Antibody Fv substitutions against RsfS

The target was the bacterial ribosomal silencing factor RsfS, which keeps the large and small ribosomal subunits from joining. The site spanned strands, loops and helices, with a mix of hydrophobic and polar side chains.

Target sequence: MTLDELTHLAAEAIDDLKGRDLRQLEVADLTSVTDRMLLVTGTSNRHVKSIANAVIMASKQSGRRPLGIEGLDQAEWVLVDLGDVVVHVMTAQSRAFYQLEKLWSAPGEGDISEPEAGSEDLGAGS

Starting Fv: VH: QVQLQQSGPELEKPGASVKISCKASGYTGTLYLINWVKQSHGKSLEWIGLISIRKGGPSYNQKFRGKATLTVDKSSSTAYMDLLSLTSEDSAVYFCARTGFFPSTDSYWGSGTPVTVSS VL: DIELTQSPAIMSASPGEKVTMTCSASSSINYVHWYQQKSGTSPKRWIYDTSKLASGVPGRFSGSGSGNSYSLTISSVEAEDDATYYCQQSILFLLTFGSGTKVEIK

Numbering is sequential along each chain, and antibody residues are labelled heavy-chain or light-chain. All structures and outcomes came from computed models of the complex, and none was measured.

Heavy-chain Pro58Val, in CDR-H2, was predicted to be a probable impairment. Proline had only grazed target Ser32, whereas valine made a backbone hydrogen bond to it. However, the salt bridge from heavy-chain Lys55 to target Asp35 was lost. The starting design was retained.

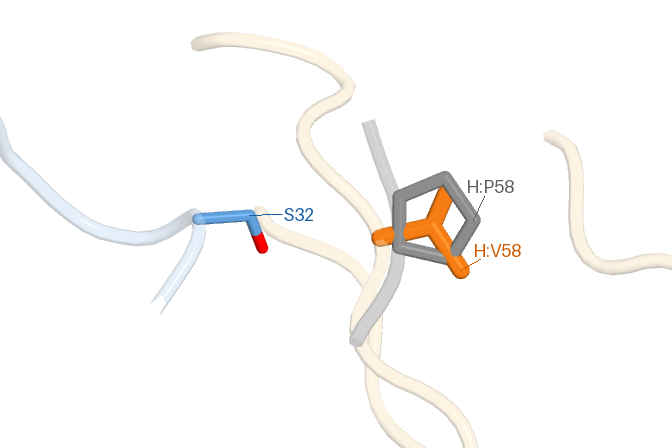
Heavy-chain Pro58Val beside target Ser32, with the old side chain gray, the new one orange and the target blue. These views use one predicted model apiece and draw its polar contacts as dashes; the text counts only contacts that most of the models share.

In a word, the prediction for heavy-chain Ser59Asp was better. This CDR-H2 serine had hydrogen-bonded to the side chain and backbone of target Ser32. Aspartate kept those bonds, added a hydrogen bond to target Thr31 and packed against both residues. Its carboxylate probably suited the hydroxyl groups of this loop. The substitution was carried forward.

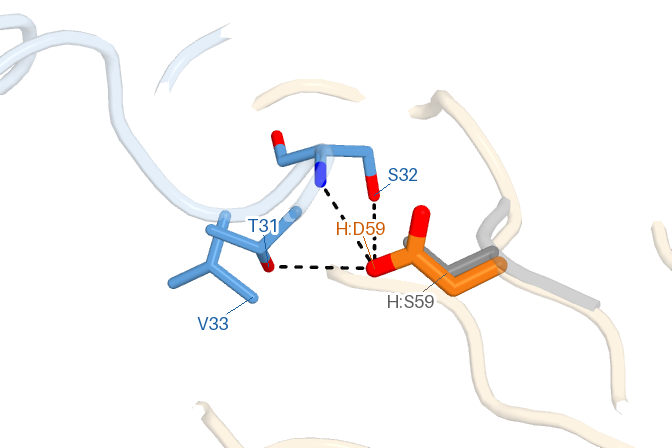
Heavy-chain Ser59Asp with target Thr31, Ser32 and Val33.

The heavy-chain Pro58Thr mutant and the best design so far were predicted to bind about equally. Like valine, threonine gained a backbone hydrogen bond to target Ser32 and cost heavy-chain Lys55 its salt bridge with target Asp35, so that loss alone could not explain valine's result. Heavy-chain Gly57 also lost its bond to target Ser32. Proline stayed.

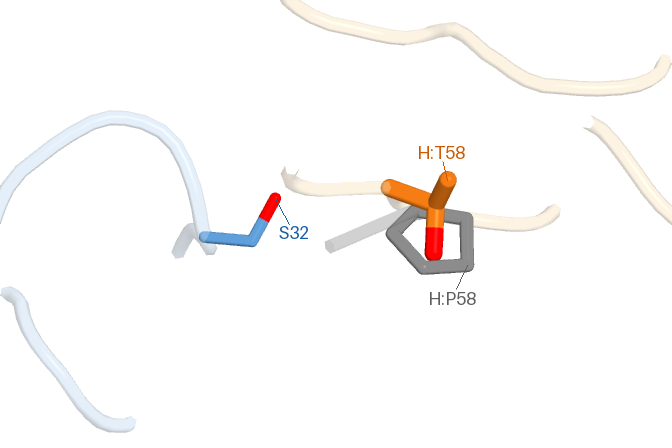
Heavy-chain Pro58Thr with target Ser32.

Introducing light-chain Phe93Leu in CDR-L3 lowered predicted binding. Phenylalanine had rested against target Val33 and Met37. Leucine kept Val33 and reached target Trp104 but gave up Met37, suggesting that the larger ring filled this hydrophobic patch better. Phenylalanine was kept.

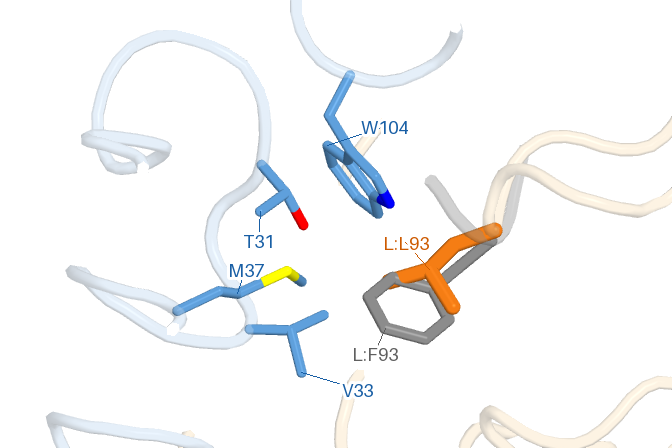
Light-chain Phe93Leu with target Thr31, Val33, Met37 and Trp104.

Heavy-chain Phe102Arg, in CDR-H3, was modelled as a probable improvement. Arginine preserved the ring's packing against target Glu70, Trp77 and Leu79, while adding a salt bridge to Glu70 and a hydrogen bond to the Trp77 backbone. Heavy-chain Thr105 also gained a hydrogen bond to target Glu70. A long aliphatic stem with a positive tip apparently suited a hydrophobic surface bordered by an acid. Arginine was adopted.

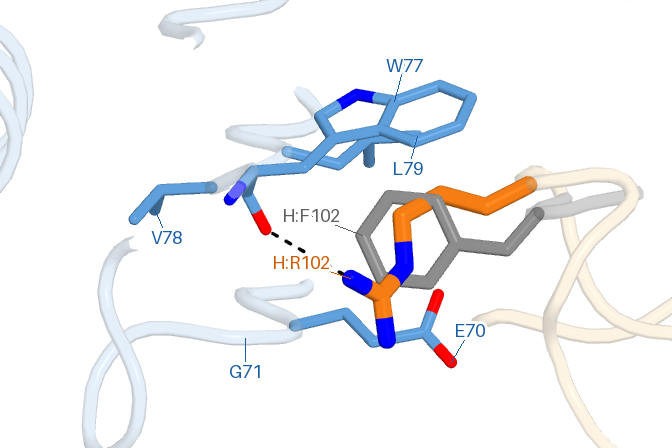
Heavy-chain Phe102Arg with target Glu70, Trp77 and Leu79.

The computed effect of light-chain Ile91Val could be summed up as neutral. This CDR-L3 isoleucine had packed against target Trp104, while the shorter valine only brushed target Leu103 and Trp104. That packing seemed to contribute little. Isoleucine remained.

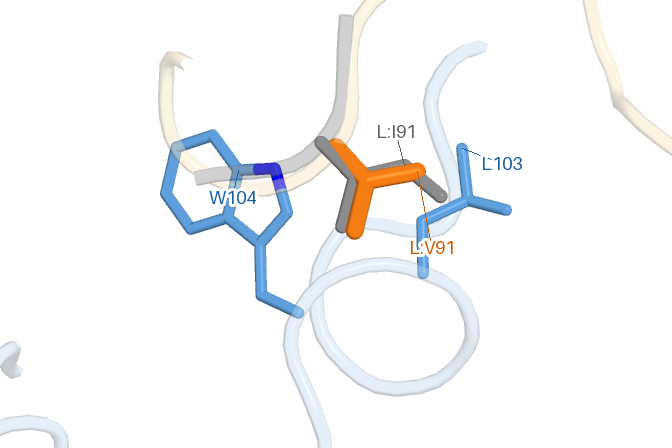
Light-chain Ile91Val with target Leu103 and Trp104.

Against the best design so far, the heavy-chain Phe101Leu mutant was predicted to bind more tightly. The CDR-H3 phenylalanine had contacted target Val33 and Leu79. Leucine lay against target Leu79, Asp81 and Val86 and made a backbone hydrogen bond to target Glu70. Nearby, heavy-chain Leu31 lost packing, but heavy-chain Tyr32 gained contact with target Leu67 and a hydrogen bond to target Asp81. The smaller side chain may have let the loops settle better against the strands. Leucine was carried forward.

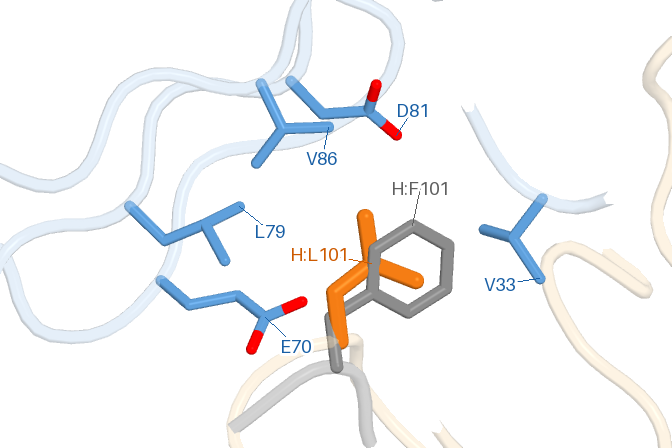
Heavy-chain Phe101Leu with target Val33, Glu70, Leu79, Asp81 and Val86.

Introducing heavy-chain Leu33Ser in CDR-H1 sharply lowered predicted binding. Leucine had only skimmed target Val33, and serine made no consistent target contact, so direct contacts did not explain the size of the drop. Heavy-chain Tyr32 lost its hold on target Leu67 and Asp81, although that loss need not have been the cause. Leucine may have supported the binding loops from within the antibody, and it was retained.

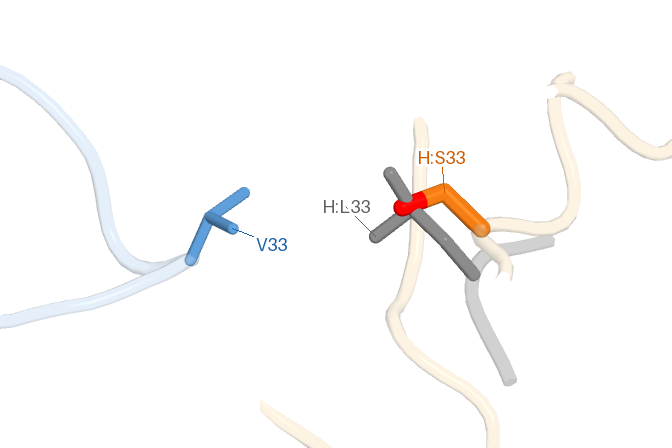
Heavy-chain Leu33Ser with target Val33.

Heavy-chain Ser104Asn, in CDR-H3, was a probable wash in the models. Serine had scarcely reached target Trp77 and Tyr98, whereas asparagine packed against both and hydrogen-bonded to Tyr98. The loss of heavy-chain Tyr32 contacts with target Leu67 and Asp81 may have offset that gain. Serine stayed.

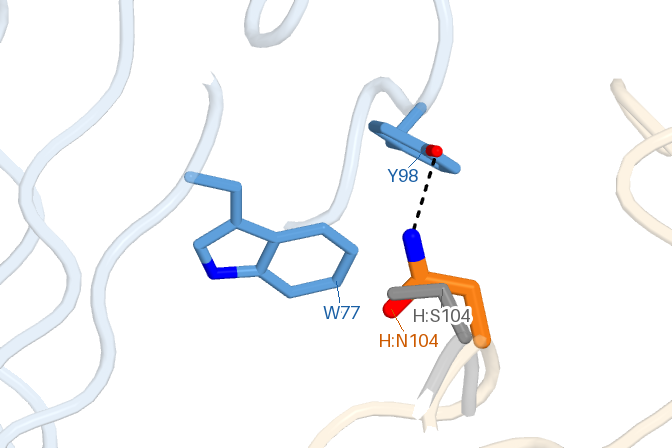
Heavy-chain Ser104Asn with target Trp77 and Tyr98.

For heavy-chain Gly56Asn, the one-word prediction was neutral. This CDR-H2 glycine had lain at the fringe of target Ser32, and asparagine found no lasting partner. Heavy-chain Lys55 gained packing with target Val33 and a salt bridge to target Asp35, without evident benefit. Glycine was kept.

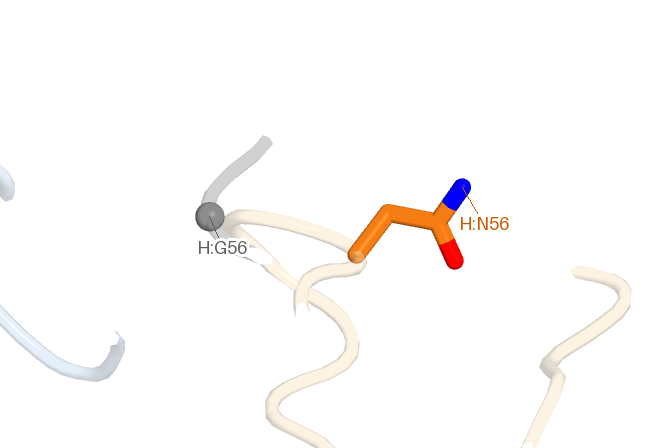
Heavy-chain Gly56Asn, with the old binder laid onto the new pose and no target residue near enough to draw.

Compared with the best design so far, the heavy-chain Pro103Val mutant was expected to bind about the same. The CDR-H3 proline had rested on target Trp77, and valine extended that contact to target Tyr98, while heavy-chain Tyr32 again let go of target Leu67 and Asp81. Either small nonpolar residue seemed acceptable beside these rings. Proline remained.

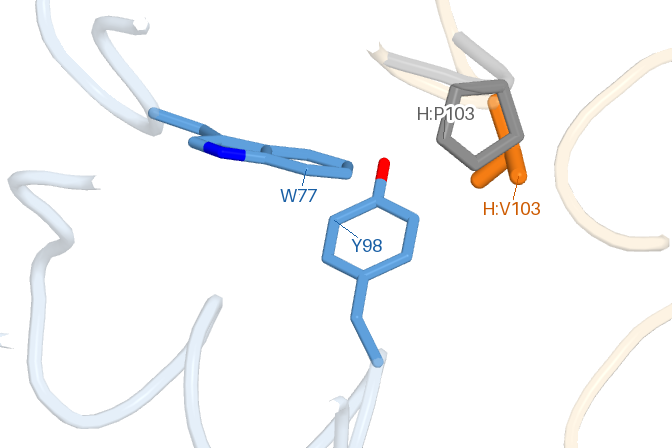
Heavy-chain Pro103Val with target Trp77 and Tyr98.

Introducing light-chain Asn30Gln in CDR-L1 left predicted binding intact. Asparagine had hydrogen-bonded to the backbone of target Tyr98 and touched target Gln99. The longer glutamine lost the bond but packed against target Tyr98, Gln99 and Leu103, apparently an even trade. The substitution was not adopted.

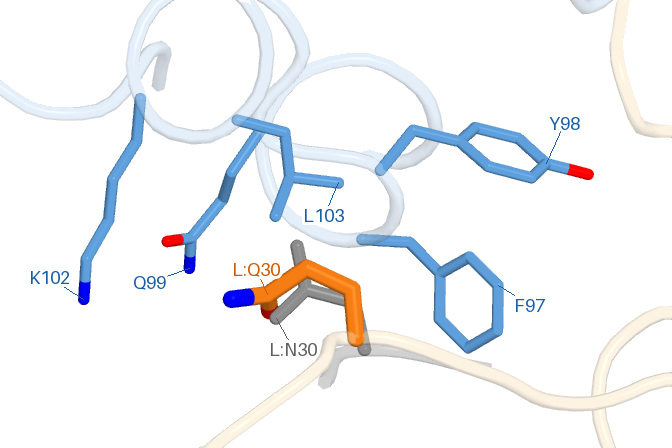
Light-chain Asn30Gln with target Tyr98, Gln99 and Leu103.

Heavy-chain Arg102Tyr was computed to be a probable impairment. Tyrosine kept the packing against target Glu70, Trp77 and Leu79 and the hydrogen bond to the Trp77 backbone, but the salt bridge disappeared and the pose shifted. This pointed to charge as the source of arginine's advantage over the aromatic residues. Arginine stayed.

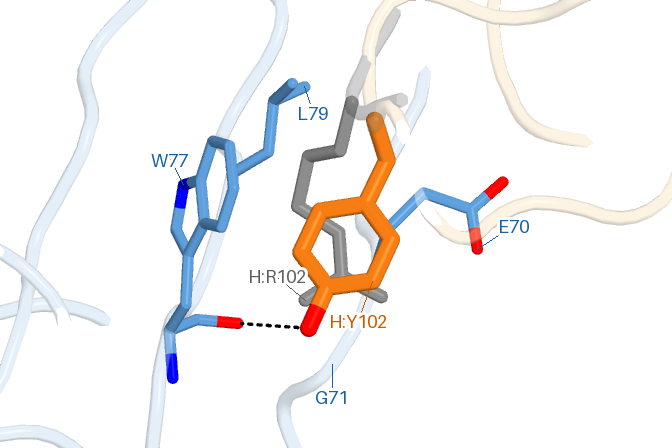
Heavy-chain Arg102Tyr with target Glu70, Gly71, Trp77 and Leu79.

In a word, the modelled result for heavy-chain Leu101Arg was worse. Arginine kept most of leucine's contacts and formed a salt bridge with target Asp81, but it lost target Val86, and heavy-chain Arg54 and Tyr32 lost their polar bonds to that aspartate. The new charge probably competed for an acid that already had partners. Like phenylalanine, arginine may also have been too large. Leucine was retained.

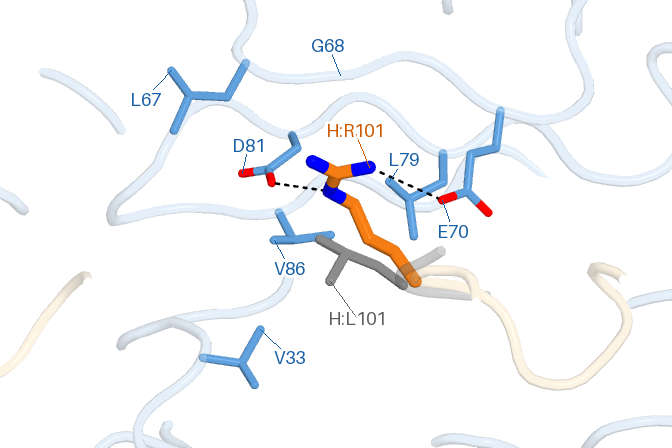
Heavy-chain Leu101Arg with target Glu70, Leu79, Asp81 and Val86.

Relative to the best design so far, the heavy-chain Ser104Tyr mutant was predicted to bind more weakly. Tyrosine packed against target Trp77 and Tyr98, which serine had hardly reached, but lacked the hydrogen bond that asparagine had made. Heavy-chain Tyr32 lost target Leu67 and Asp81, and heavy-chain Arg54 lost its packing with target Val33. The bulky ring may have disturbed the wider fit. Serine was kept.

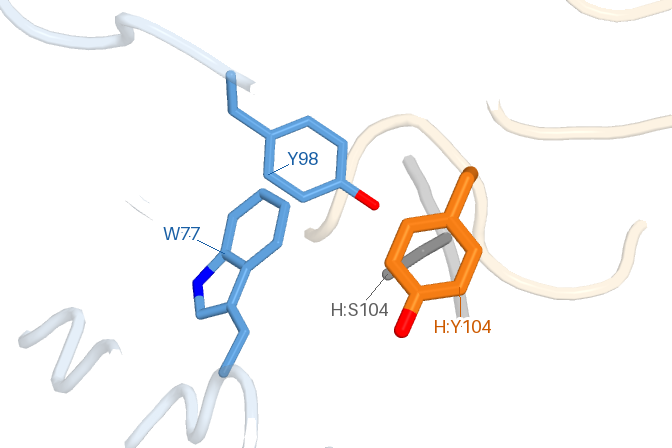
Heavy-chain Ser104Tyr with target Trp77 and Tyr98.

Introducing heavy-chain Arg102Thr lowered computed binding. Threonine hydrogen-bonded to target Glu70 and still touched target Trp77 and Leu79, but it lost the salt bridge and the bond to the Trp77 backbone, and the pose moved. A short, neutral side chain apparently could not replace arginine's reach and charge. Arginine remained.

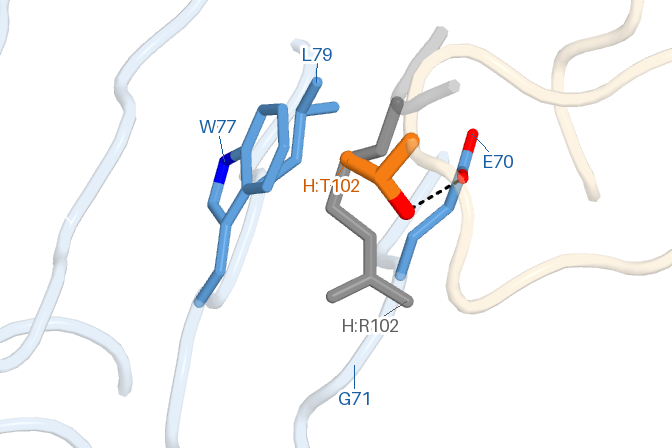
Heavy-chain Arg102Thr with target Glu70, Gly71, Trp77 and Leu79.

The best design overall carried heavy-chain Ser59Asp, Phe101Leu and Phe102Arg, with the light chain unchanged. It was predicted to be far better than the start, and its interface was modelled with confidence.

Final Fv: VH: QVQLQQSGPELEKPGASVKISCKASGYTGTLYLINWVKQSHGKSLEWIGLISIRKGGPDYNQKFRGKATLTVDKSSSTAYMDLLSLTSEDSAVYFCARTGLRPSTDSYWGSGTPVTVSS VL: DIELTQSPAIMSASPGEKVTMTCSASSSINYVHWYQQKSGTSPKRWIYDTSKLASGVPGRFSGSGSGNSYSLTISSVEAEDDATYYCQQSILFLLTFGSGTKVEIK

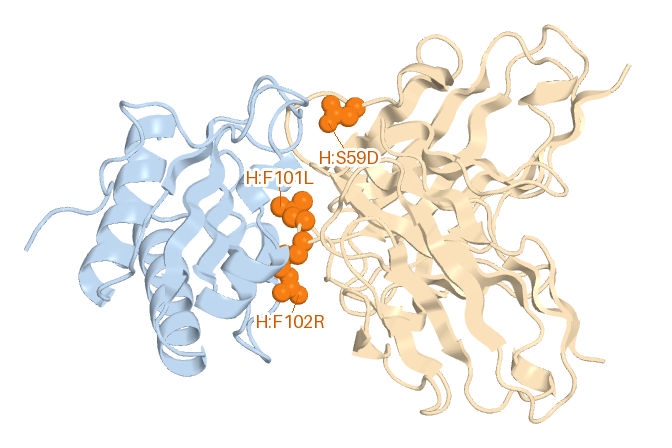
The final complex, with the target pale blue, the antibody pale orange and the side chains that differ from the start shown as orange spheres.

Against the RsfS strands, the predictions favored a medium-sized aliphatic residue at heavy-chain 101, facing target Leu79 and Val86, and a long, positive one at heavy-chain 102, lying along target Trp77 and pairing with target Glu70. At the target's Thr31 and Ser32 loop they favored a carboxylate at heavy-chain 59, and beside target Val33 and Met37 an aromatic ring at light-chain 93. The modelled interface also included heavy-chain Tyr32 and Arg54 at target Asp81, light-chain Tyr31 and Asp49 at target Phe97 and Tyr98, and light-chain Leu92 at target Trp104, although none of these was varied.

The predictions argued most strongly against replacing heavy-chain Leu33 with serine, despite its slight target contact. They also disfavored valine at heavy-chain 58, phenylalanine or arginine at heavy-chain 101, the uncharged residues tried at heavy-chain 102, a bulky tyrosine at heavy-chain 104 and leucine at light-chain 93.